Minibinder design against a Burkholderia hemagglutinin repeat-containing protein

The target is a hemagglutinin repeat-containing protein from Burkholderia, and the sequence used here may represent a single domain of it.

Target sequence: DVNLNAVRQSSQDAVKWDARNHAEHSASIDTGTQIATGGNLAIVAGHDVNATAAYANAQGAIGVSAGHDVNLNAGEQSASANDEHYHKENGFLSSKSTHTIDSSSYTNAVGTTLSGNSVAVQAGNDLTAKAATIAATNDVSLSAGHDLTVTAGDTASSEYHYKDVKKSGLGSAGAGISYGTNQTIDT

The binder is a 65-residue minibinder with this starting sequence: EARLLATERVRPGRGNLYSARVPTPDGRLLRVRWRLARPTREFVVSVHLLPSGRYAVELEARRRQ

This is the structural model for those sequences.
Amino acid sequence: DVNLNAVRQSSQDAVKWDARNHAEHSASIDTGTQIATGGNLAIVAGHDVNATAAYANAQGAIGVSAGHDVNLNAGEQSASANDEHYHKENGFLSSKSTHTIDSSSYTNAVGTTLSGNSVAVQAGNDLTAKAATIAATNDVSLSAGHDLTVTAGDTASSEYHYKDVKKSGLGSAGAGISYGTNQTIDT
Amino acid sequence: EARLLATERVRPGRGNLYSARVPTPDGRLLRVRWRLARPTREFVVSVHLLPSGRYAVELEARRRQ
């Protein structure tokens, strides 16, 4: 087998002032094998070729050949953020509070890239490509003895936004002084 | 910033071969071919021009739009 594996690199940070004032962020990316050549590139395995998030760039032809399976797998790139803030301002006979929660996350596929003047991929059995980019100047040729499966990379994202604004205080209108509390909640 | 050049629906031909020819801006034909033992569906081929000057080829089985 020929295995071009990925390495996951990540970072996280968090800041907390109190229970309702804090922020958390994370990020992660899979990084695979990177090959650059001014000539041709040949990847040949008797059994399987497995590549995750690999990047190959050749001036000439790229050939990938496996006696059995070629699997061009996707790595992952993701990030998330969670921010909660609460603030209350008090004045004489008045108050206003704002409470927000903002959360987001995303995940994208990091596909394998084969970029050359021509690109040929040949599998004796199955050729599976997820989120792969095959770029060529001239010809692209893919061959599988049994199945050819091509799928888009998975993407997912989510967002949650909460905003609660409360206002209280004395006001004046016409012939009198009024007092009221207002609350607006957005999600 | 990739730029879309073409989108084509491709059915299998003789010998279980799928083939698409996409004209390039410089007057050539980009040839895209693929083969599998038992072709059972149509594919959509999308070709984008990359900033590098190369053409990215995407294949999708059974595509809407």

The site consists mostly of β-strands and their connecting loops. Its main stretch runs from Thr133 to Val150 of the target, with loops at Thr137–Asn138 and Gly145–His146, and it extends to Asn57–Gln59 and Ser115–Asn117. All structures and effects on binding described here are computed, and none comes from an experiment.

The starting binder meets this site with its third and fifth strands. On the third, the backbones of Arg31, Arg33 and Arg35 hydrogen-bond to the target backbone from Asn138 to Ala144, while Leu30, Val32, Trp34 and Leu36 rest against the target's Asn138, Val140, Leu142 and Leu148. On the fifth, Tyr55 and Val57 pair with the target backbone at Ala136 and Ile134, and Arg54 reaches toward the target's Asn57 and Ser115. Each variant carries one binder mutation and is compared with the running best, which is initially this starting design.

When A56I is introduced into the starting design, predicted binding to the target is weakened. Ala56 sits on the fifth strand between residues that pair with the target backbone, and it only grazes the target's Thr133, Ile134 and Ala135. The isoleucine variant yields no reliable model of the complex, so its contacts are unknown. A larger, β-branched side chain may be hard to fit where the strands come together, but that is an inference. Alanine is retained.

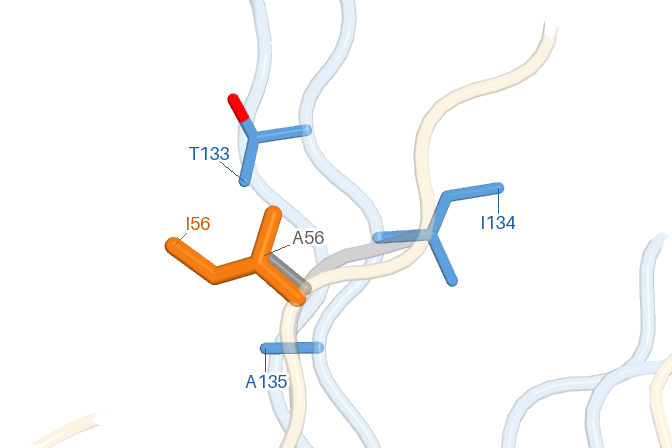
A56I is shown beside the target's Thr133, Ile134 and Ala135, with the old side chain in gray, the new one in orange and target residues in blue. Dashes in these pictures mark polar contacts in a single prediction; the text goes by what most predictions agree on, which may be fewer bonds.

In the modelling, W34S appears to be roughly neutral. Trp34, on the third strand, lays its ring against the target's Leu142 and Leu148, a hydrophobic surface that a small, polar serine would be poorly equipped to cover. However, the serine variant cannot be placed on the target with confidence, so the tie is weak evidence that the ring is dispensable. The mutation is not carried forward.

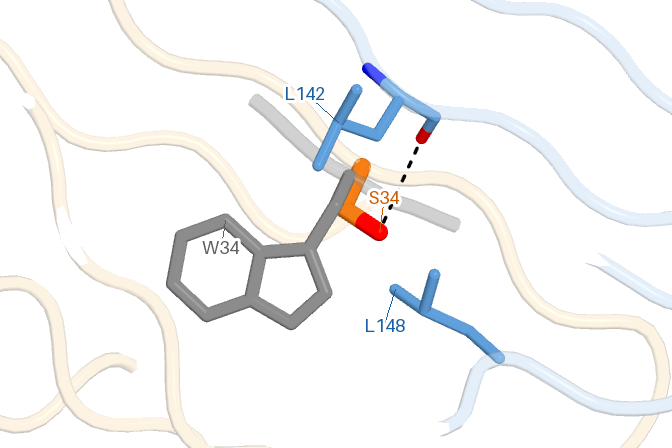
W34S is shown with the target's Leu142 and Leu148.

Predicted affinity for the E42D variant goes up sharply. Position 42 lies on the binder's fourth strand, and neither glutamate nor aspartate makes a lasting contact with the target. The mutation keeps the negative charge and shortens the side chain by one methylene. Elsewhere, the binder's Arg54 gains a contact with the target's Ala136, which seems too little to explain so large an effect. An indirect influence on the binder's fold or seating is possible. This variant becomes the running best.

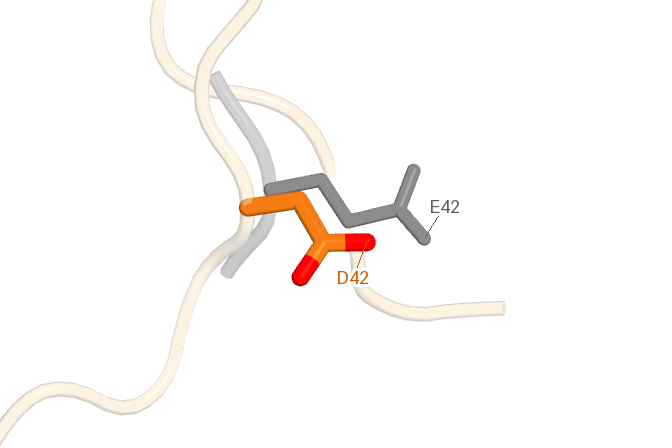
E42D is shown with no target residue near enough to be drawn.

G15D, compared with the running best, is predicted to reduce affinity for the target. Gly15 is in a binder loop, and neither it nor the aspartate touches the target consistently, so the contacts offer no explanation. Glycine can adopt backbone angles that are costly for other residues, and the loop may depend on that freedom. Gly15 stays.

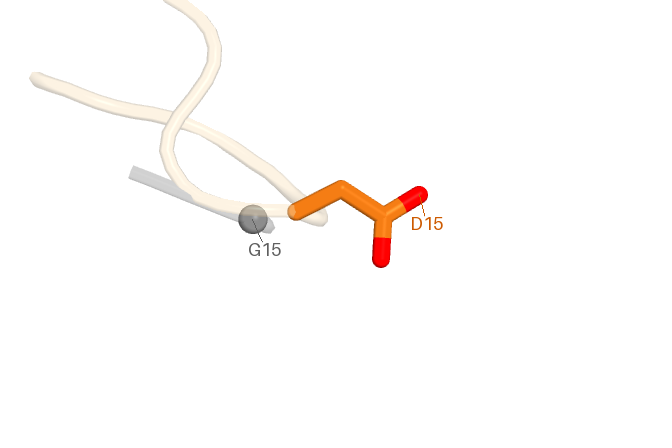
G15D is shown in its loop, with no target residue within drawing range.

The binder with L36A is predicted to underperform the running best. Leu36, late in the third strand, lies against the target's Leu148, and alanine keeps that contact with a smaller side chain. In this model the neighboring Ala37 gains a backbone hydrogen bond and close contact with the target's His146, and Arg38 also meets that histidine. On the fifth strand, however, Val57 loses touch with the target's Val140. One reading is that the binder settles toward His146 at the expense of hydrophobic contact elsewhere. The mutation is dropped.

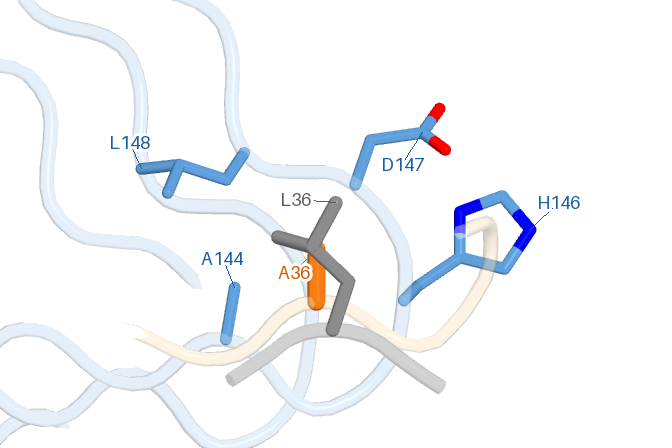
L36A is shown with the target's Ala144, His146, Asp147 and Leu148.

When Y55I is introduced into the running best, modelled binding is weakened. Tyr55, on the fifth strand, forms a backbone hydrogen bond with the target's Ala136 and leans against Thr137. Isoleucine preserves the hydrogen bond but loses the Thr137 contact, and a new contact between the binder's Leu30 and the target's Asp139 evidently does not compensate. The long, flat tyrosine side chain probably covers this loop in a way that the shorter isoleucine cannot. Tyrosine is kept.

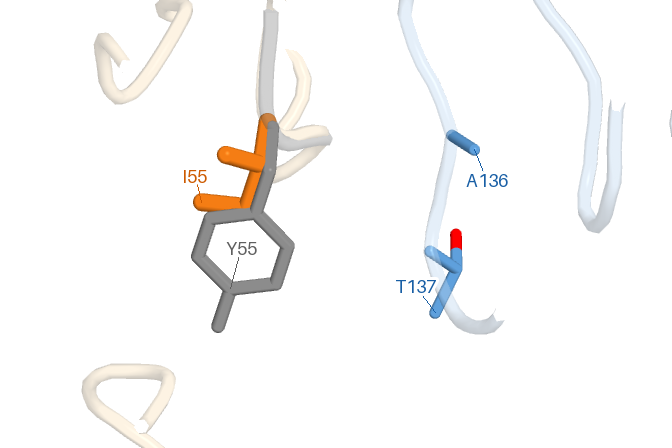
Y55I is shown with the target's Ala136 and Thr137.

According to the calculations, L29F appears to boost binding. Position 29, early in the third strand, has only a marginal contact with the target's Asn138 as either leucine or phenylalanine. The differences arise elsewhere: the binder's Leu30 now reaches the target's Ala136, and Ala37 gains a backbone hydrogen bond and close contact with His146, as seen in the starting design. The aromatic ring may help seat the strand, since it adds no direct contact of its own. L29F joins E42D in the running best.

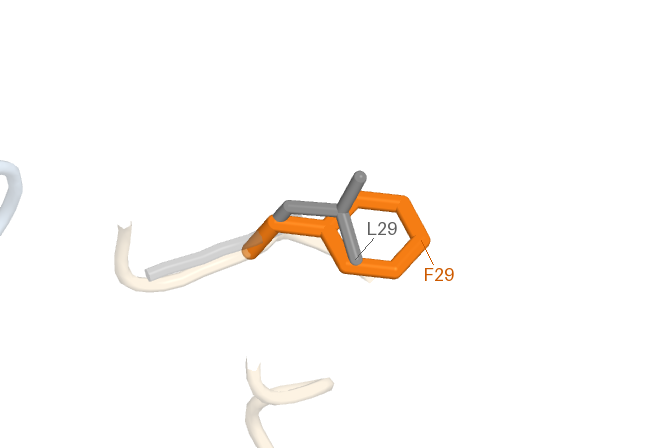
L29F is shown with no target residue close enough to appear.

Predicted affinity for the R54L variant goes down steeply. Arg54, on the fifth strand, hydrogen-bonds to the target's Asn57 and Ser115 and to the backbone of Ala58 and Ser115, while lying against Ser115, Gly116 and Ala136. Arginine suits this polar patch because it carries several hydrogen-bond donors at the end of a long side chain. Leucine has neither the reach nor the donors, which likely accounts for the loss, although the variant gives no dependable bound structure to inspect. Arginine remains.

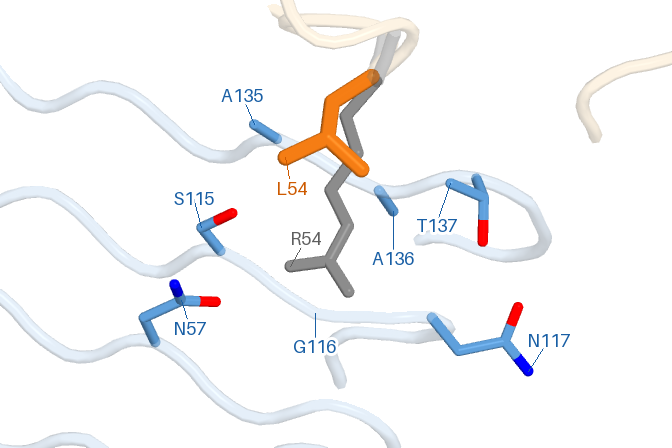
R54L is shown among target residues including Asn57, Ser115, Gly116 and Ala136.

L36S, compared with the running best, is predicted to enhance affinity for the target. In the current model Leu36 only skims the target's Ala144, His146 and Leu148, whereas serine sits against Leu148. Small size alone is not a sufficient explanation, because alanine also touches Leu148 and is predicted to weaken binding. The hydroxyl may matter, though no hydrogen bond from it to the target is seen. The background may matter too, as alanine was tested before Phe29 was present. The running best now carries L29F, L36S and E42D.

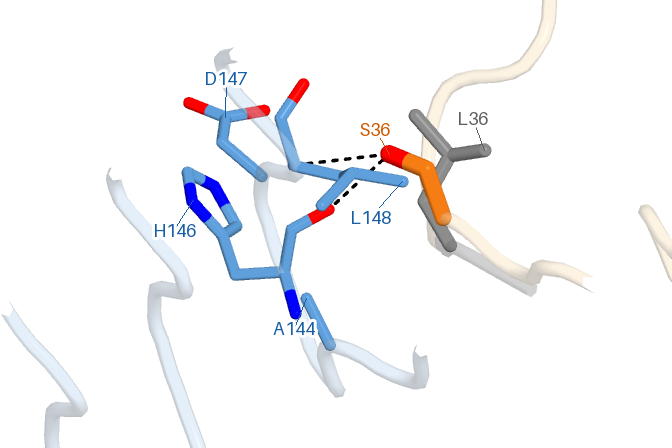
L36S is shown with the target's Ala144, His146, Asp147 and Leu148.

The binder with R54T is predicted to underperform the running best by a wide margin. Here Arg54 keeps its hydrogen bonds to the target's Asn57, Ala58 and Ser115, also bonds to the backbone of Gly116, and rests against Gly116 and Ala136. The threonine variant has no trustworthy modelled position on the target. Since a short polar residue fares poorly, as the hydrophobic leucine does, the site seems to need arginine's combination of length and hydrogen bonding. The mutation is set aside.

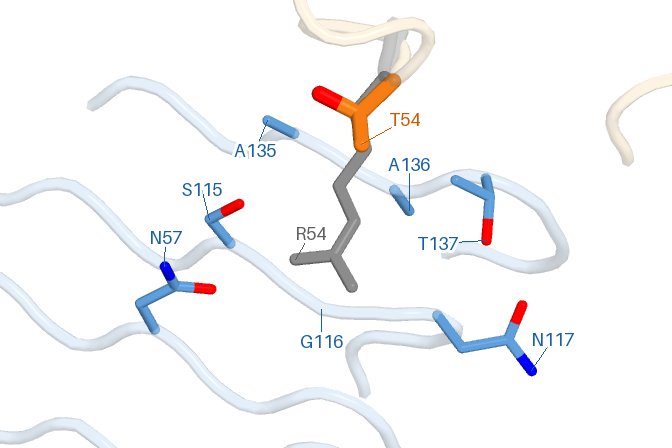
R54T is shown with nearby target residues, including Asn57, Ser115, Gly116 and Ala136.

When T7R is introduced into the running best, computed binding is left essentially unchanged. Position 7 is on the binder's first strand, where neither threonine nor arginine engages the target in a sustained way. The added length and positive charge apparently find no partner on the target, and Thr7 stays.

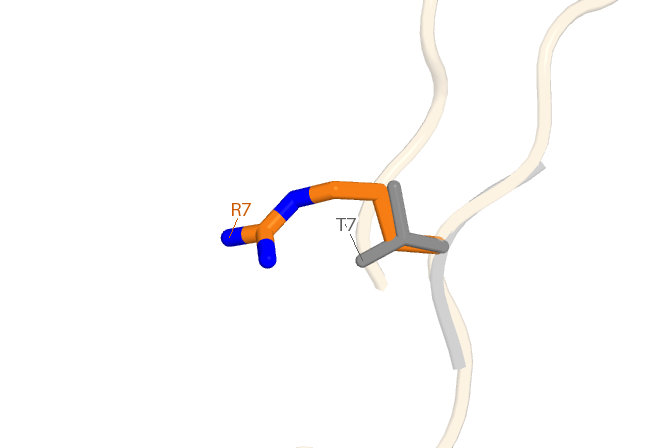
T7R is shown with no target residue close enough to be included.

In the predictions, W34V appears to be neutral. Valine, which is hydrophobic and well suited to a β-strand, touches the target's Leu142 and Leu148 just as tryptophan does. Elsewhere, the binder's Arg28 loses its hydrogen bond to the target's Asn138, and Val32 loses contact with Val140, with little net effect. Together with the less certain serine result, this suggests that position 34 does not require a large ring. The running best keeps Trp34.

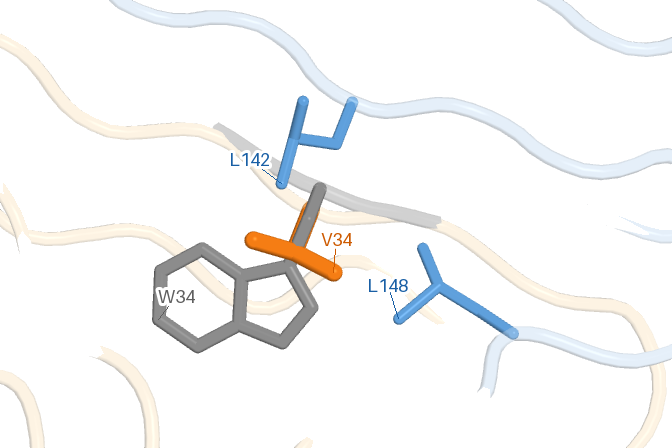
W34V is shown with the target's Leu142 and Leu148.

Predicted affinity for the R38K variant stays about the same. Arg38, in the loop after the third strand, is only in slight contact with the target's His146 and Asp147. With lysine, the backbone at this position hydrogen-bonds to that of His146, and the binder's Arg54 gains a hydrogen bond to the target's Thr137. These additions bring no clear benefit, and the two long, positively charged side chains seem interchangeable here. The mutation is not adopted.

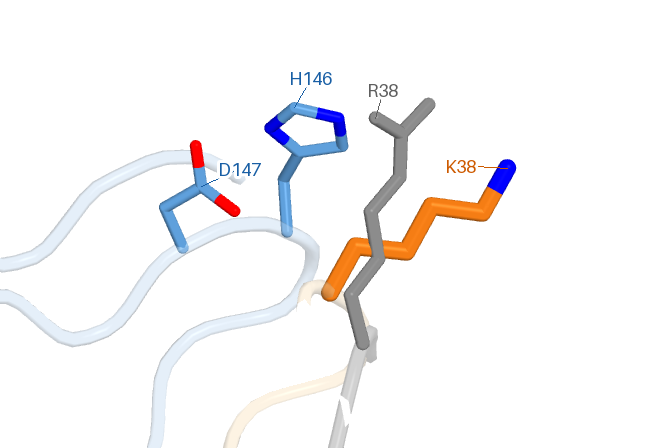
R38K is shown with the target's His146 and Asp147.

F29Y, compared with the running best, is predicted to preserve affinity for the target. Like phenylalanine, tyrosine merely brushes the target's Asn138, and its hydroxyl gains no target partner. The adjacent Arg28 loses its hydrogen bond to Asn138 at no evident cost. Whatever favors phenylalanine over leucine here is plausibly shared by both aromatic rings. Phe29 is retained.

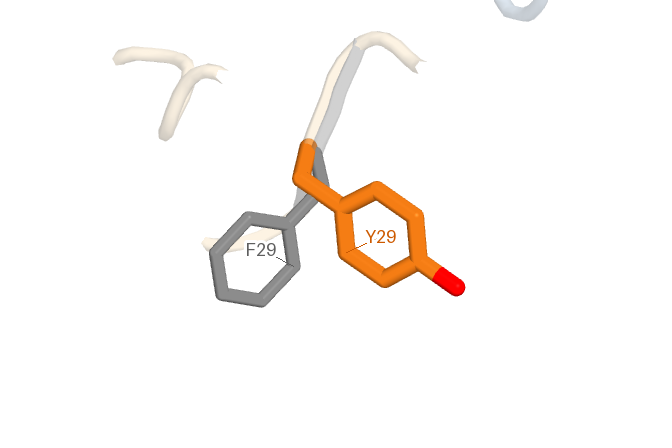
F29Y is shown with no target residue lying near enough to be drawn.

The binder with A37S is predicted to match the running best. Ala37, in the loop just beyond the third strand, lies against the target's His146 and shares a backbone hydrogen bond with it. Serine keeps both interactions and adds a side-chain hydrogen bond to the His146 backbone. The new bond may do little more than repay the cost of taking a hydroxyl out of water. Alanine stays.

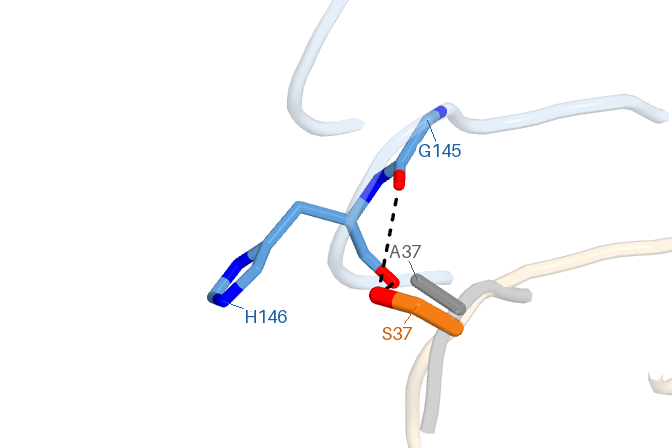
A37S is shown with the target's Gly145 and His146.

The best design overall carries L29F, L36S and E42D. It is predicted to bind far better than the starting design, and its interface is modelled with confidence.

Final sequence: EARLLATERVRPGRGNLYSARVPTPDGRFLRVRWRSARPTRDFVVSVHLLPSGRYAVELEARRRQ

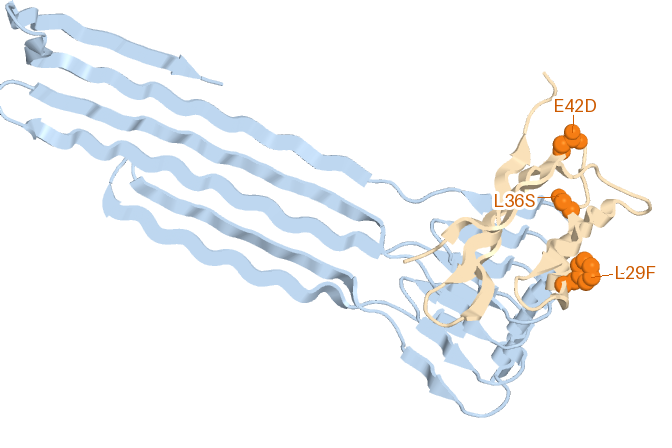
The final complex is shown with the target in pale blue, the binder in pale orange and the side chains that differ from the start as orange spheres.

For this target, the predictions favor a binder that pairs strands with the exposed backbone. Binder positions 31, 33, 35 and 37 follow the target from Asn138 to His146, and positions 55 and 57 pair with Ala136 and Ile134. In the final model, hydrophobic side chains accompany this pairing: Leu30 meets the target's Ala136 and Asn138, Val32 and Val57 meet Val140, and Trp34 meets Leu142 and Leu148, where valine serves about as well. Arg28 hydrogen-bonds to the target's Asn138 and Arg31 forms a salt bridge with Asp139, though neither arginine was mutated.

The clearest predicted preference at the interface is for arginine at binder position 54, reaching the target's Asn57, Ala58, Ser115 and Gly116. The models also favor tyrosine at 55 over the target's Thr137, alanine at 56, serine at 36 beside the target's Leu148, and an aromatic residue at 29, while either alanine or serine suits 37. Away from the target, they favor aspartate at 42 and glycine at 15, for reasons the contacts do not reveal. They argue against shortening Arg54 to leucine or threonine, placing isoleucine at 55 or 56, or putting aspartate at 15, and against alanine at 36 in the background tested. Extra hydrogen bonds to the target's His146 bring no predicted gain in the variants tried.